# Side-chain swaps in a minibinder against a DUF2293 domain-containing protein

The target is a DUF2293 domain-containing protein from Hyphomicrobiales.

Target sequence: MNAPTGRRRAIAKALTALLPVAPYSDMERIREDAASRHLKTLPPTIAVWLATVAHVRHVHTDYEKLLAEGYDRDAARFFVVNDINAWLTKWRATRLLDPDDDDA

Starting binder sequence: MSLAEKKRNMRILKKAKKKLRQHEERLRKLHKEGASEAEFLALKATADKEMNAIIPQLAPKSLKRMNKKLKELLSIIQKFANKAEKREKAAAQ

Computed backbone of the complex, before any changes:
Amino acid sequence: MNAPTGRRRAIAKALTALLPVAPYSDMERIREDAASRHLKTLPPTIAVWLATVAHVRHVHTDYEKLLAEGYDRDAARFFVVNDINAWLTKWRATRLLDPDDDDA
Amino acid sequence: MSLAEKKRNMRILKKAKKKLRQHEERLRKLHKEGASEAEFLALKATADKEMNAIIPQLAPKSLKRMNKKLKELLSIIQKFANKAEKREKAAAQ
């Protein structure tokens, strides 16, 4: 994967602004995910946001456990959306999911 | 809408959102406890009743938004109820 130096710096800046007190290990993984090929065409701020939500959902909630139990993605996402916002609030994130508008 | 009407609507909306979150937390608790189909259906009925006591007081835009959220929650509770029913049937055989 070949991310330009300017884009990598913009991602790091956007991530620090979004998550001022998240743990380093979470920040490092989110930064890598935001630079991934699937998010490469998005503005860095959007890529960082999407990577943050996906990271928290997969790492810090029961989302994968619910999928493994056979619940569909809509049920699993709906179930964990408030948990994602609880984690983002703990990290003093500057943006939260809106349960009405965002599909976490 | 006047400023007074906007303030009243926001107060009612805050109450509705808080109550909806309480039902969402109850759903999570029931799941973690391995609740029965009947327990999930009781939650569905309670959430439907309690939210419909509040939602009609909202201004039209807020009312439409909260009804959508309620319908989504009731649908999700039903999915958890269906899983519990299947688990109970399998255990009974």

Every structure and outcome here is a computed prediction, and none comes from an assay.

## Helices 1 and 3 and the target's aromatic patch

Q: Binder Glu24, on helix 1, rests against target Phe78 and hydrogen-bonds to target Asn82. What does p.Glu24Phe do?

A: The swap is predicted to be deleterious, and the mutant has no reliable placement on the target. A rigid ring with no hydrogen-bonding group may fit this partly polar spot poorly. The starting design remains the parent sequence, the best so far and the basis for the next swap.

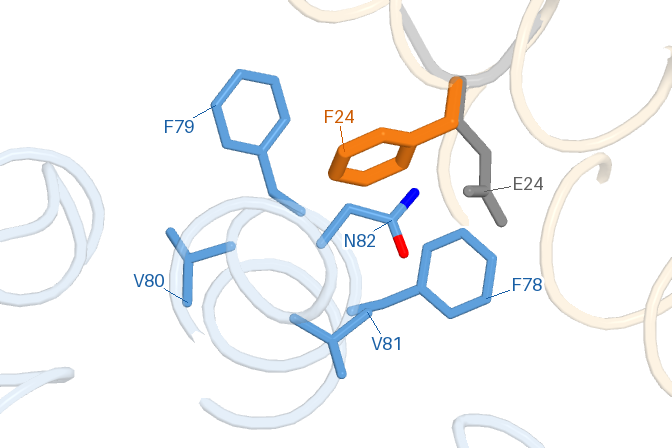
The p.Glu24Phe mutant laid onto the earlier pose, with the old side chain gray, the new one orange and target residues, including Phe78 and Asn82, blue. Each close-up shows one of several predicted models, with close polar atoms joined by dashes; the discussion ignores those that don't recur across predictions.

Q: Binder Arg21, also on helix 1, makes no consistent contact with the target. What follows when p.Arg21Glu reverses its charge?

A: The predicted effect is neutral, so the parent sequence stays. Glu21 finds no steady partner either, which probably explains the tolerance. Elsewhere, binder Lys79 gains a salt bridge to target Asp74 without evident benefit.

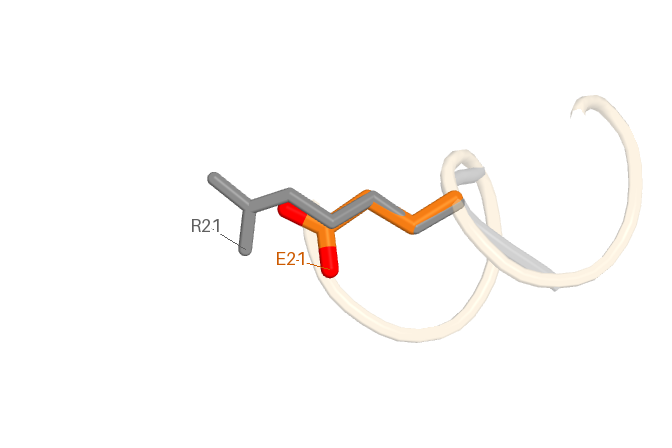
The p.Arg21Glu site, with the old binder laid onto the new pose and no target residue close enough to draw.

Q: On helix 3, binder Lys79 lies against target Asp72 and forms a salt bridge with it. How does p.Lys79Leu fare?

A: It is expected to reduce affinity and is dropped. No dependable bound arrangement emerges. Leucine offers a carboxylate neither charge nor a hydrogen bond, so target Asp72 is probably left without a polar partner.

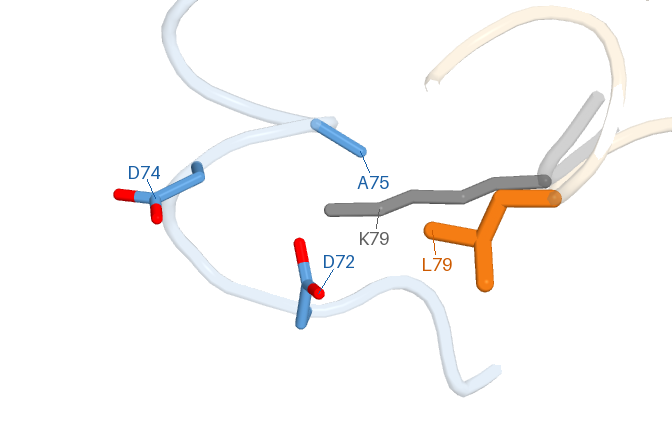
The p.Lys79Leu swap beside target Asp72, Asp74 and Ala75.

Q: What if p.Arg21Gln puts an uncharged amide in place of binder Arg21, which has no steady target partner?

A: This mutant is predicted to be neutral and is not kept. Gln21 also lacks lasting contacts. Binder Glu25 gains a hydrogen bond to target Asn82, while binder His31 and Ile76 lose their packing against target Leu66 and Ala75, respectively. These shifts may offset each other or simply matter little.

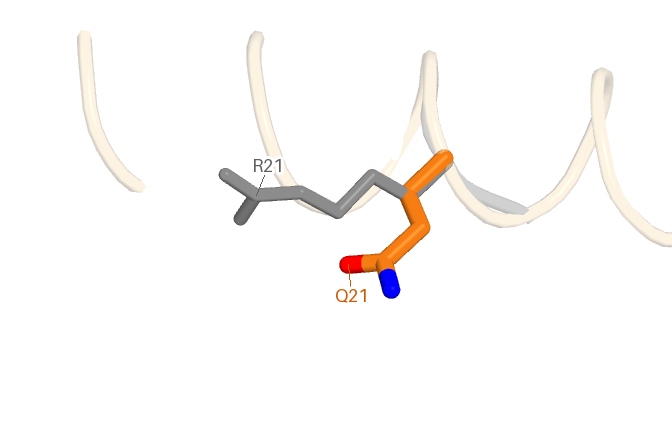
The p.Arg21Gln site, with the old binder overlaid on the new pose and no target residue within drawing range.

Q: Binder Ile76, on helix 3, nestles against target Ala75 and Phe78. What is the effect of p.Ile76Glu?

A: A deleterious one is predicted, and the parent sequence keeps its isoleucine. The mutant cannot be placed with confidence. The likely cost is stripping water from a charged group to set it against a methyl group and an aromatic ring, close to the target's acidic Asp72 and Asp74.

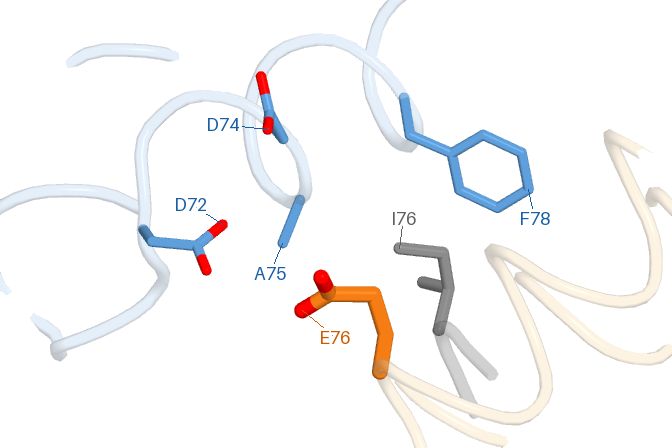
The p.Ile76Glu swap with target Asp72, Asp74, Ala75 and Phe78.

Q: Binder Phe80, one turn along helix 3, touches target Leu66, Tyr71 and Phe79. What happens when p.Phe80Trp enlarges the ring?

A: The swap is expected to reduce affinity and is set aside. Its position on the target is too uncertain to read contacts from, but tryptophan may be too bulky to let the helix settle against the target's aromatic side chains.

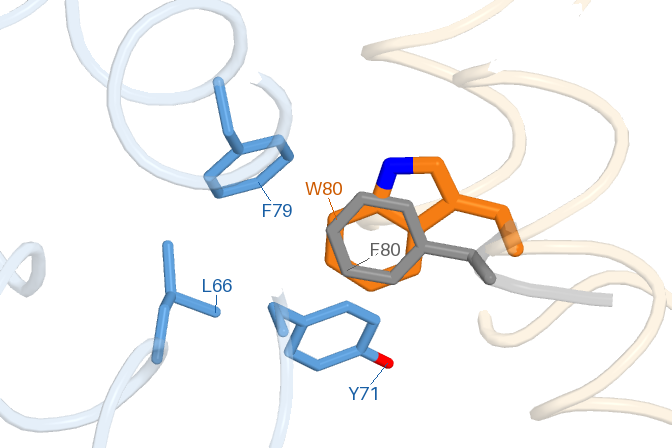
The p.Phe80Trp swap among target Leu66, Tyr71 and Phe79.

Q: Binder His31, on helix 1, contacts target Leu66, Tyr71 and Phe79 and hydrogen-bonds to target Glu69. How does p.His31Leu compare?

A: Leucine is predicted to be deleterious, so histidine stays. The mutant yields no trustworthy complex. Histidine combines a flat ring with hydrogen-bonding nitrogens, and this mixed aromatic and polar surface may need one or both of those features.

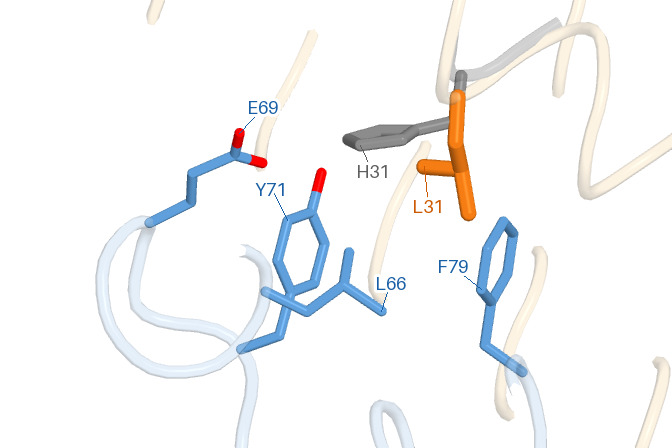
The p.His31Leu mutant laid onto the earlier pose, near target Leu66, Glu69, Tyr71 and Phe79.

## Helix 3 opposite target Tyr71

Q: Binder Lys83 lies across target Gly70 and Tyr71 and hydrogen-bonds to the backbone of target Glu69. What comes of p.Lys83Ile?

A: It is predicted to be beneficial, and this mutant becomes the parent sequence. Ile83 gives up the hydrogen bond but still covers target Gly70 and Tyr71. Packing seems to be what counts here, and isoleucine may supply it without the cost of restraining a long, charged side chain.

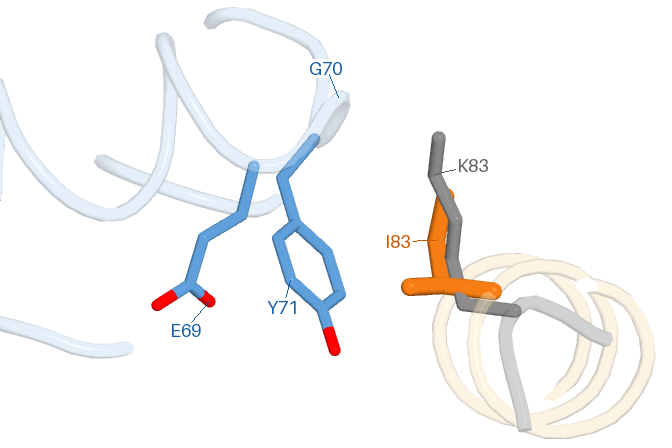
The p.Lys83Ile swap next to target Glu69, Gly70 and Tyr71.

Q: In this parent sequence, binder Phe80 sits against target Tyr71 and Phe79. What does removing the ring with p.Phe80Ala do?

A: The swap is expected to enhance affinity and is carried forward with Ile83. Ala80 only grazes target Tyr71. Binder Ile76 now reaches target Phe79, while binder Arg28 loses its packing and backbone hydrogen bond with that residue. Together with the tryptophan result, this suggests that bulk at binder position 80 hinders the fit of its neighbours.

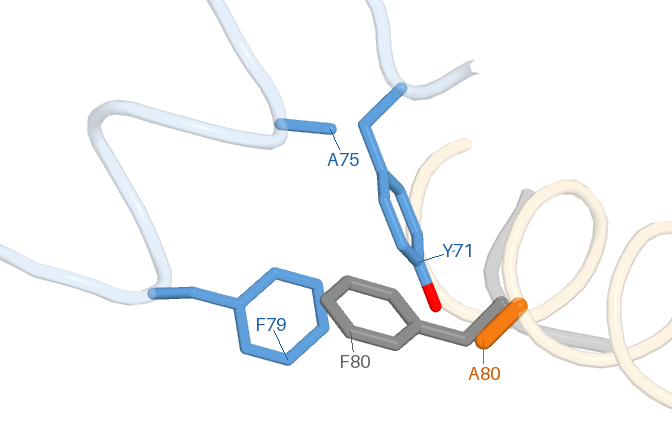
The p.Phe80Ala swap facing target Tyr71, Ala75 and Phe79.

## The target's acidic tail and the binder's three helices

Q: Binder Lys68, on helix 3, just brushes target Asp102. What changes with p.Lys68Arg?

A: The outcome is predicted to be neutral, and the swap is not adopted. Arg68 does form a salt bridge with target Asp102. An ion pair so near the end of the target chain may be too exposed to water, or too mobile, to add much.

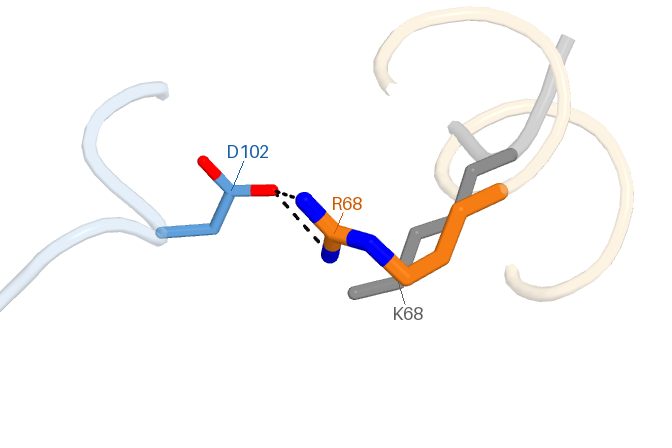
The p.Lys68Arg swap beside target Asp102.

Q: Binder Ala47, on helix 2, has no regular contact with the target. How does the design respond to p.Ala47Ser?

A: Affinity is expected to stay about level, and the parent sequence is unchanged. Ser47 likewise makes no steady contact, so its hydroxyl presumably has nothing to offer the interface.

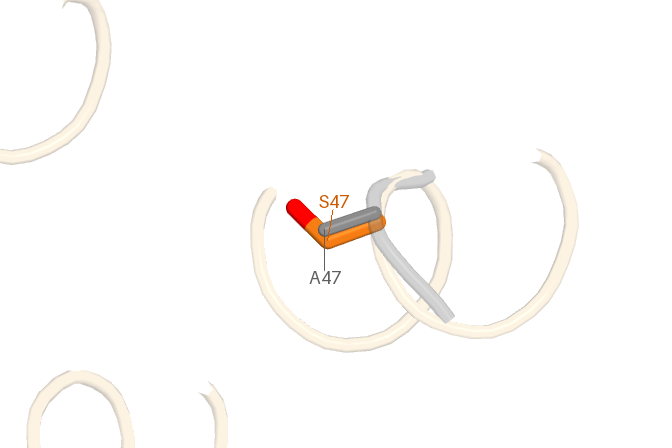
The p.Ala47Ser site, with no target residue near enough to show.

Q: Binder Glu24 now touches only target Phe78. What is the result of p.Glu24Lys?

A: This charge reversal is predicted to be beneficial and joins the parent sequence. Lys24 still leans on target Phe78 and adds a hydrogen bond to the backbone of target Asp100. Binder Arg21 comes against that aspartate too, while binder Lys69 loses a hydrogen bond to its backbone. A flexible, positive side chain plausibly suits the acidic tail better than glutamate or the phenylalanine tried earlier.

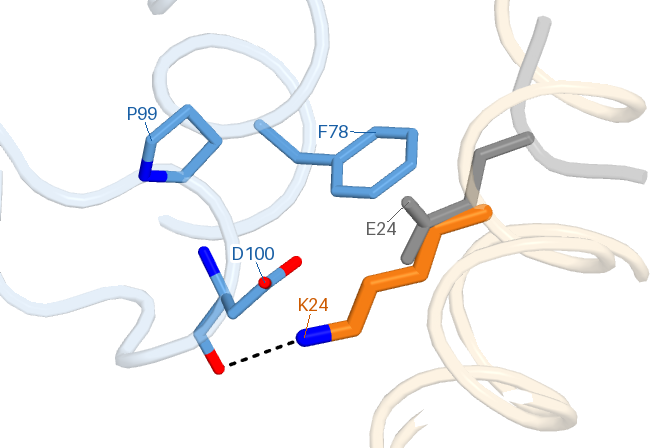
The p.Glu24Lys swap with target Phe78, Pro99 and Asp100.

Q: Binder Arg28, on helix 1, lies along target Phe78 and hydrogen-bonds to its backbone. What does p.Arg28Lys do?

A: Although it keeps the charge, it is expected to reduce affinity, so arginine stays. Lys28 touches target Phe78 without the hydrogen bond, and binder Arg21 and Lys24 lose their contacts with target Asp100. Lysine's charge may sit awkwardly beside the ring or unsettle those neighbours, but the contacts do not establish the cause.

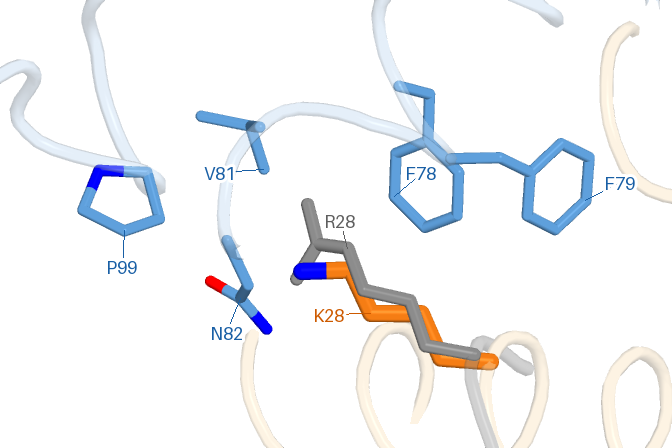
The p.Arg28Lys swap near target Phe78, Phe79, Asn82 and Pro99.

Q: Binder Arg65, on helix 3, makes only glancing contact with target Asp101. Where does p.Arg65Lys leave the design?

A: The prediction is neutral, and the parent sequence retains Arg65. Lys65 has no persistent target contact, while binder Lys79 picks up packing against target Tyr71. The arginine's light touch probably contributes little.

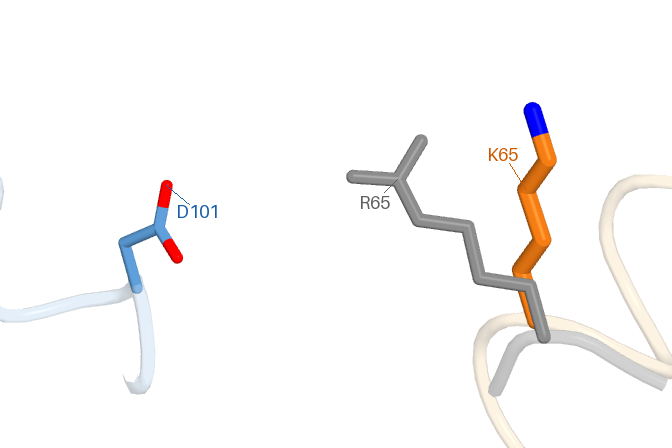
The p.Arg65Lys swap alongside target Asp101.

## Around target Asp72 and Phe78

Q: Binder Lys79 still rests on target Asp72 and pairs with its charge. How does p.Lys79Gln fare?

A: Glutamine is expected to enhance affinity, and the mutant takes over as the parent sequence. Gln79 hydrogen-bonds to both the side chain and the backbone of target Asp72 and lies against target Tyr71. Since leucine is predicted to be deleterious here in the starting design, the position appears to need well-placed hydrogen bonds more than a charge.

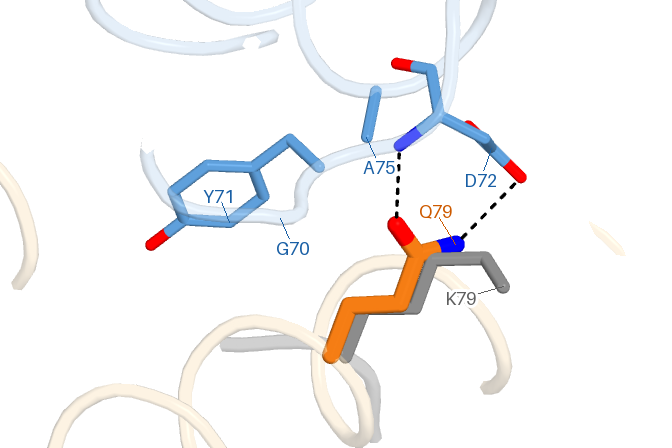
The p.Lys79Gln swap with target Gly70, Tyr71, Asp72 and Ala75.

Q: Binder Arg28 meets target Phe78 through packing and a backbone hydrogen bond. What happens with the branched, nonpolar side chain of p.Arg28Ile?

A: The swap is predicted to be neutral and is not carried forward. Ile28 stays against target Phe78 with no hydrogen bond. That bond therefore seems dispensable, perhaps because nonpolar contact makes up for it.

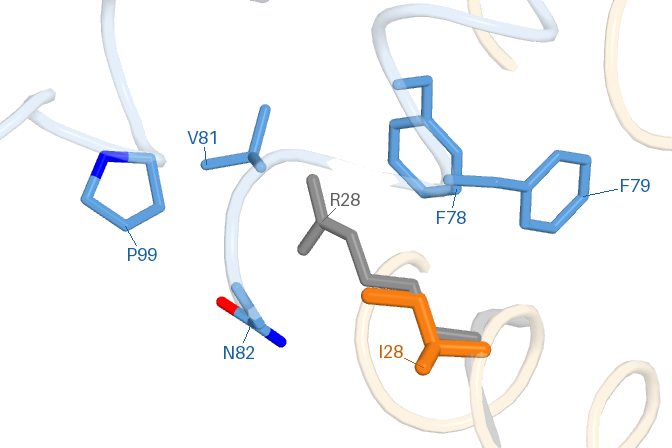
The p.Arg28Ile swap near target Phe78, Phe79, Val81 and Asn82.

Q: What about p.Arg28Met, which puts an unbranched, uncharged side chain where binder Arg28 touches target Phe78 and bonds to its backbone?

A: Little change in affinity is expected, and Arg28 remains. Met28 also keeps only the packing against target Phe78. Lysine, isoleucine and methionine all lack the hydrogen bond, so its loss alone cannot explain lysine's predicted penalty. Possibly a charge is tolerated here only when it has a bonding partner.

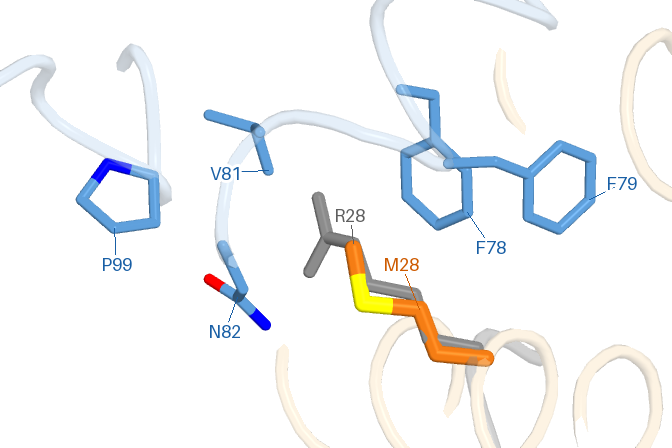
The p.Arg28Met swap near target Phe78, Phe79, Val81 and Pro99.

## The whole interface

The best design overall carries p.Glu24Lys, p.Lys79Gln, p.Phe80Ala and p.Lys83Ile. It is predicted to be far better than the start, and its interface is modelled with confidence.

Final binder sequence: MSLAEKKRNMRILKKAKKKLRQHKERLRKLHKEGASEAEFLALKATADKEMNAIIPQLAPKSLKRMNKKLKELLSIIQQAANIAEKREKAAAQ

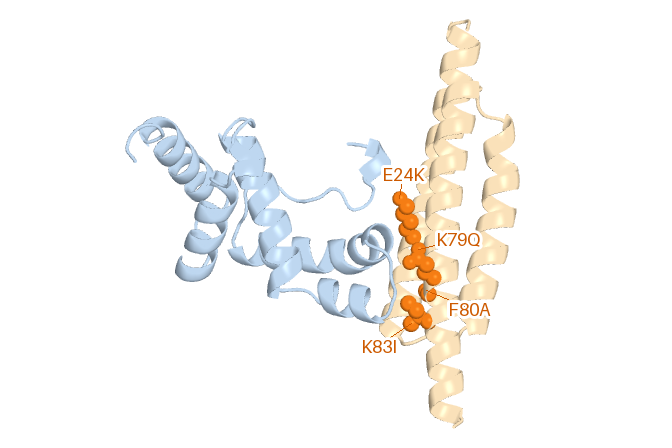
The whole final complex, with the target pale blue, the binder pale orange and the side chains that differ from the start as orange spheres.

The predictions favor a binder that covers target Tyr71, Ala75, Phe78 and Phe79 with helices 1 and 3. On binder helix 3, that means nonpolar Ile76 against target Ala75, Phe78 and Phe79, and nonpolar Ile83 over target Gly70 and Tyr71. Between them, the binder does best with a small residue at position 80 and a glutamine at 79 that hydrogen-bonds to target Asp72.

On helix 1, binder His31 supplies a polar ring, which in the final model hydrogen-bonds to target Tyr71 and touches target Phe79. Binder Leu27 covers target Phe78 and Phe79, though no swap tests it. Binder position 28 can meet target Phe78 about equally well with arginine, isoleucine or methionine. Lysine is favored at binder position 24, where it touches the same ring near the acidic tail, although its hydrogen bond to target Asp100 is absent from the final model.

In the binder, the predictions argue against phenylalanine at 24, lysine at 28, leucine at 31 or 79, a negative charge at 76 and a large ring at 80. The swaps tried at binder positions 21, 47, 65 and 68 make little predicted difference, even when they add a salt bridge.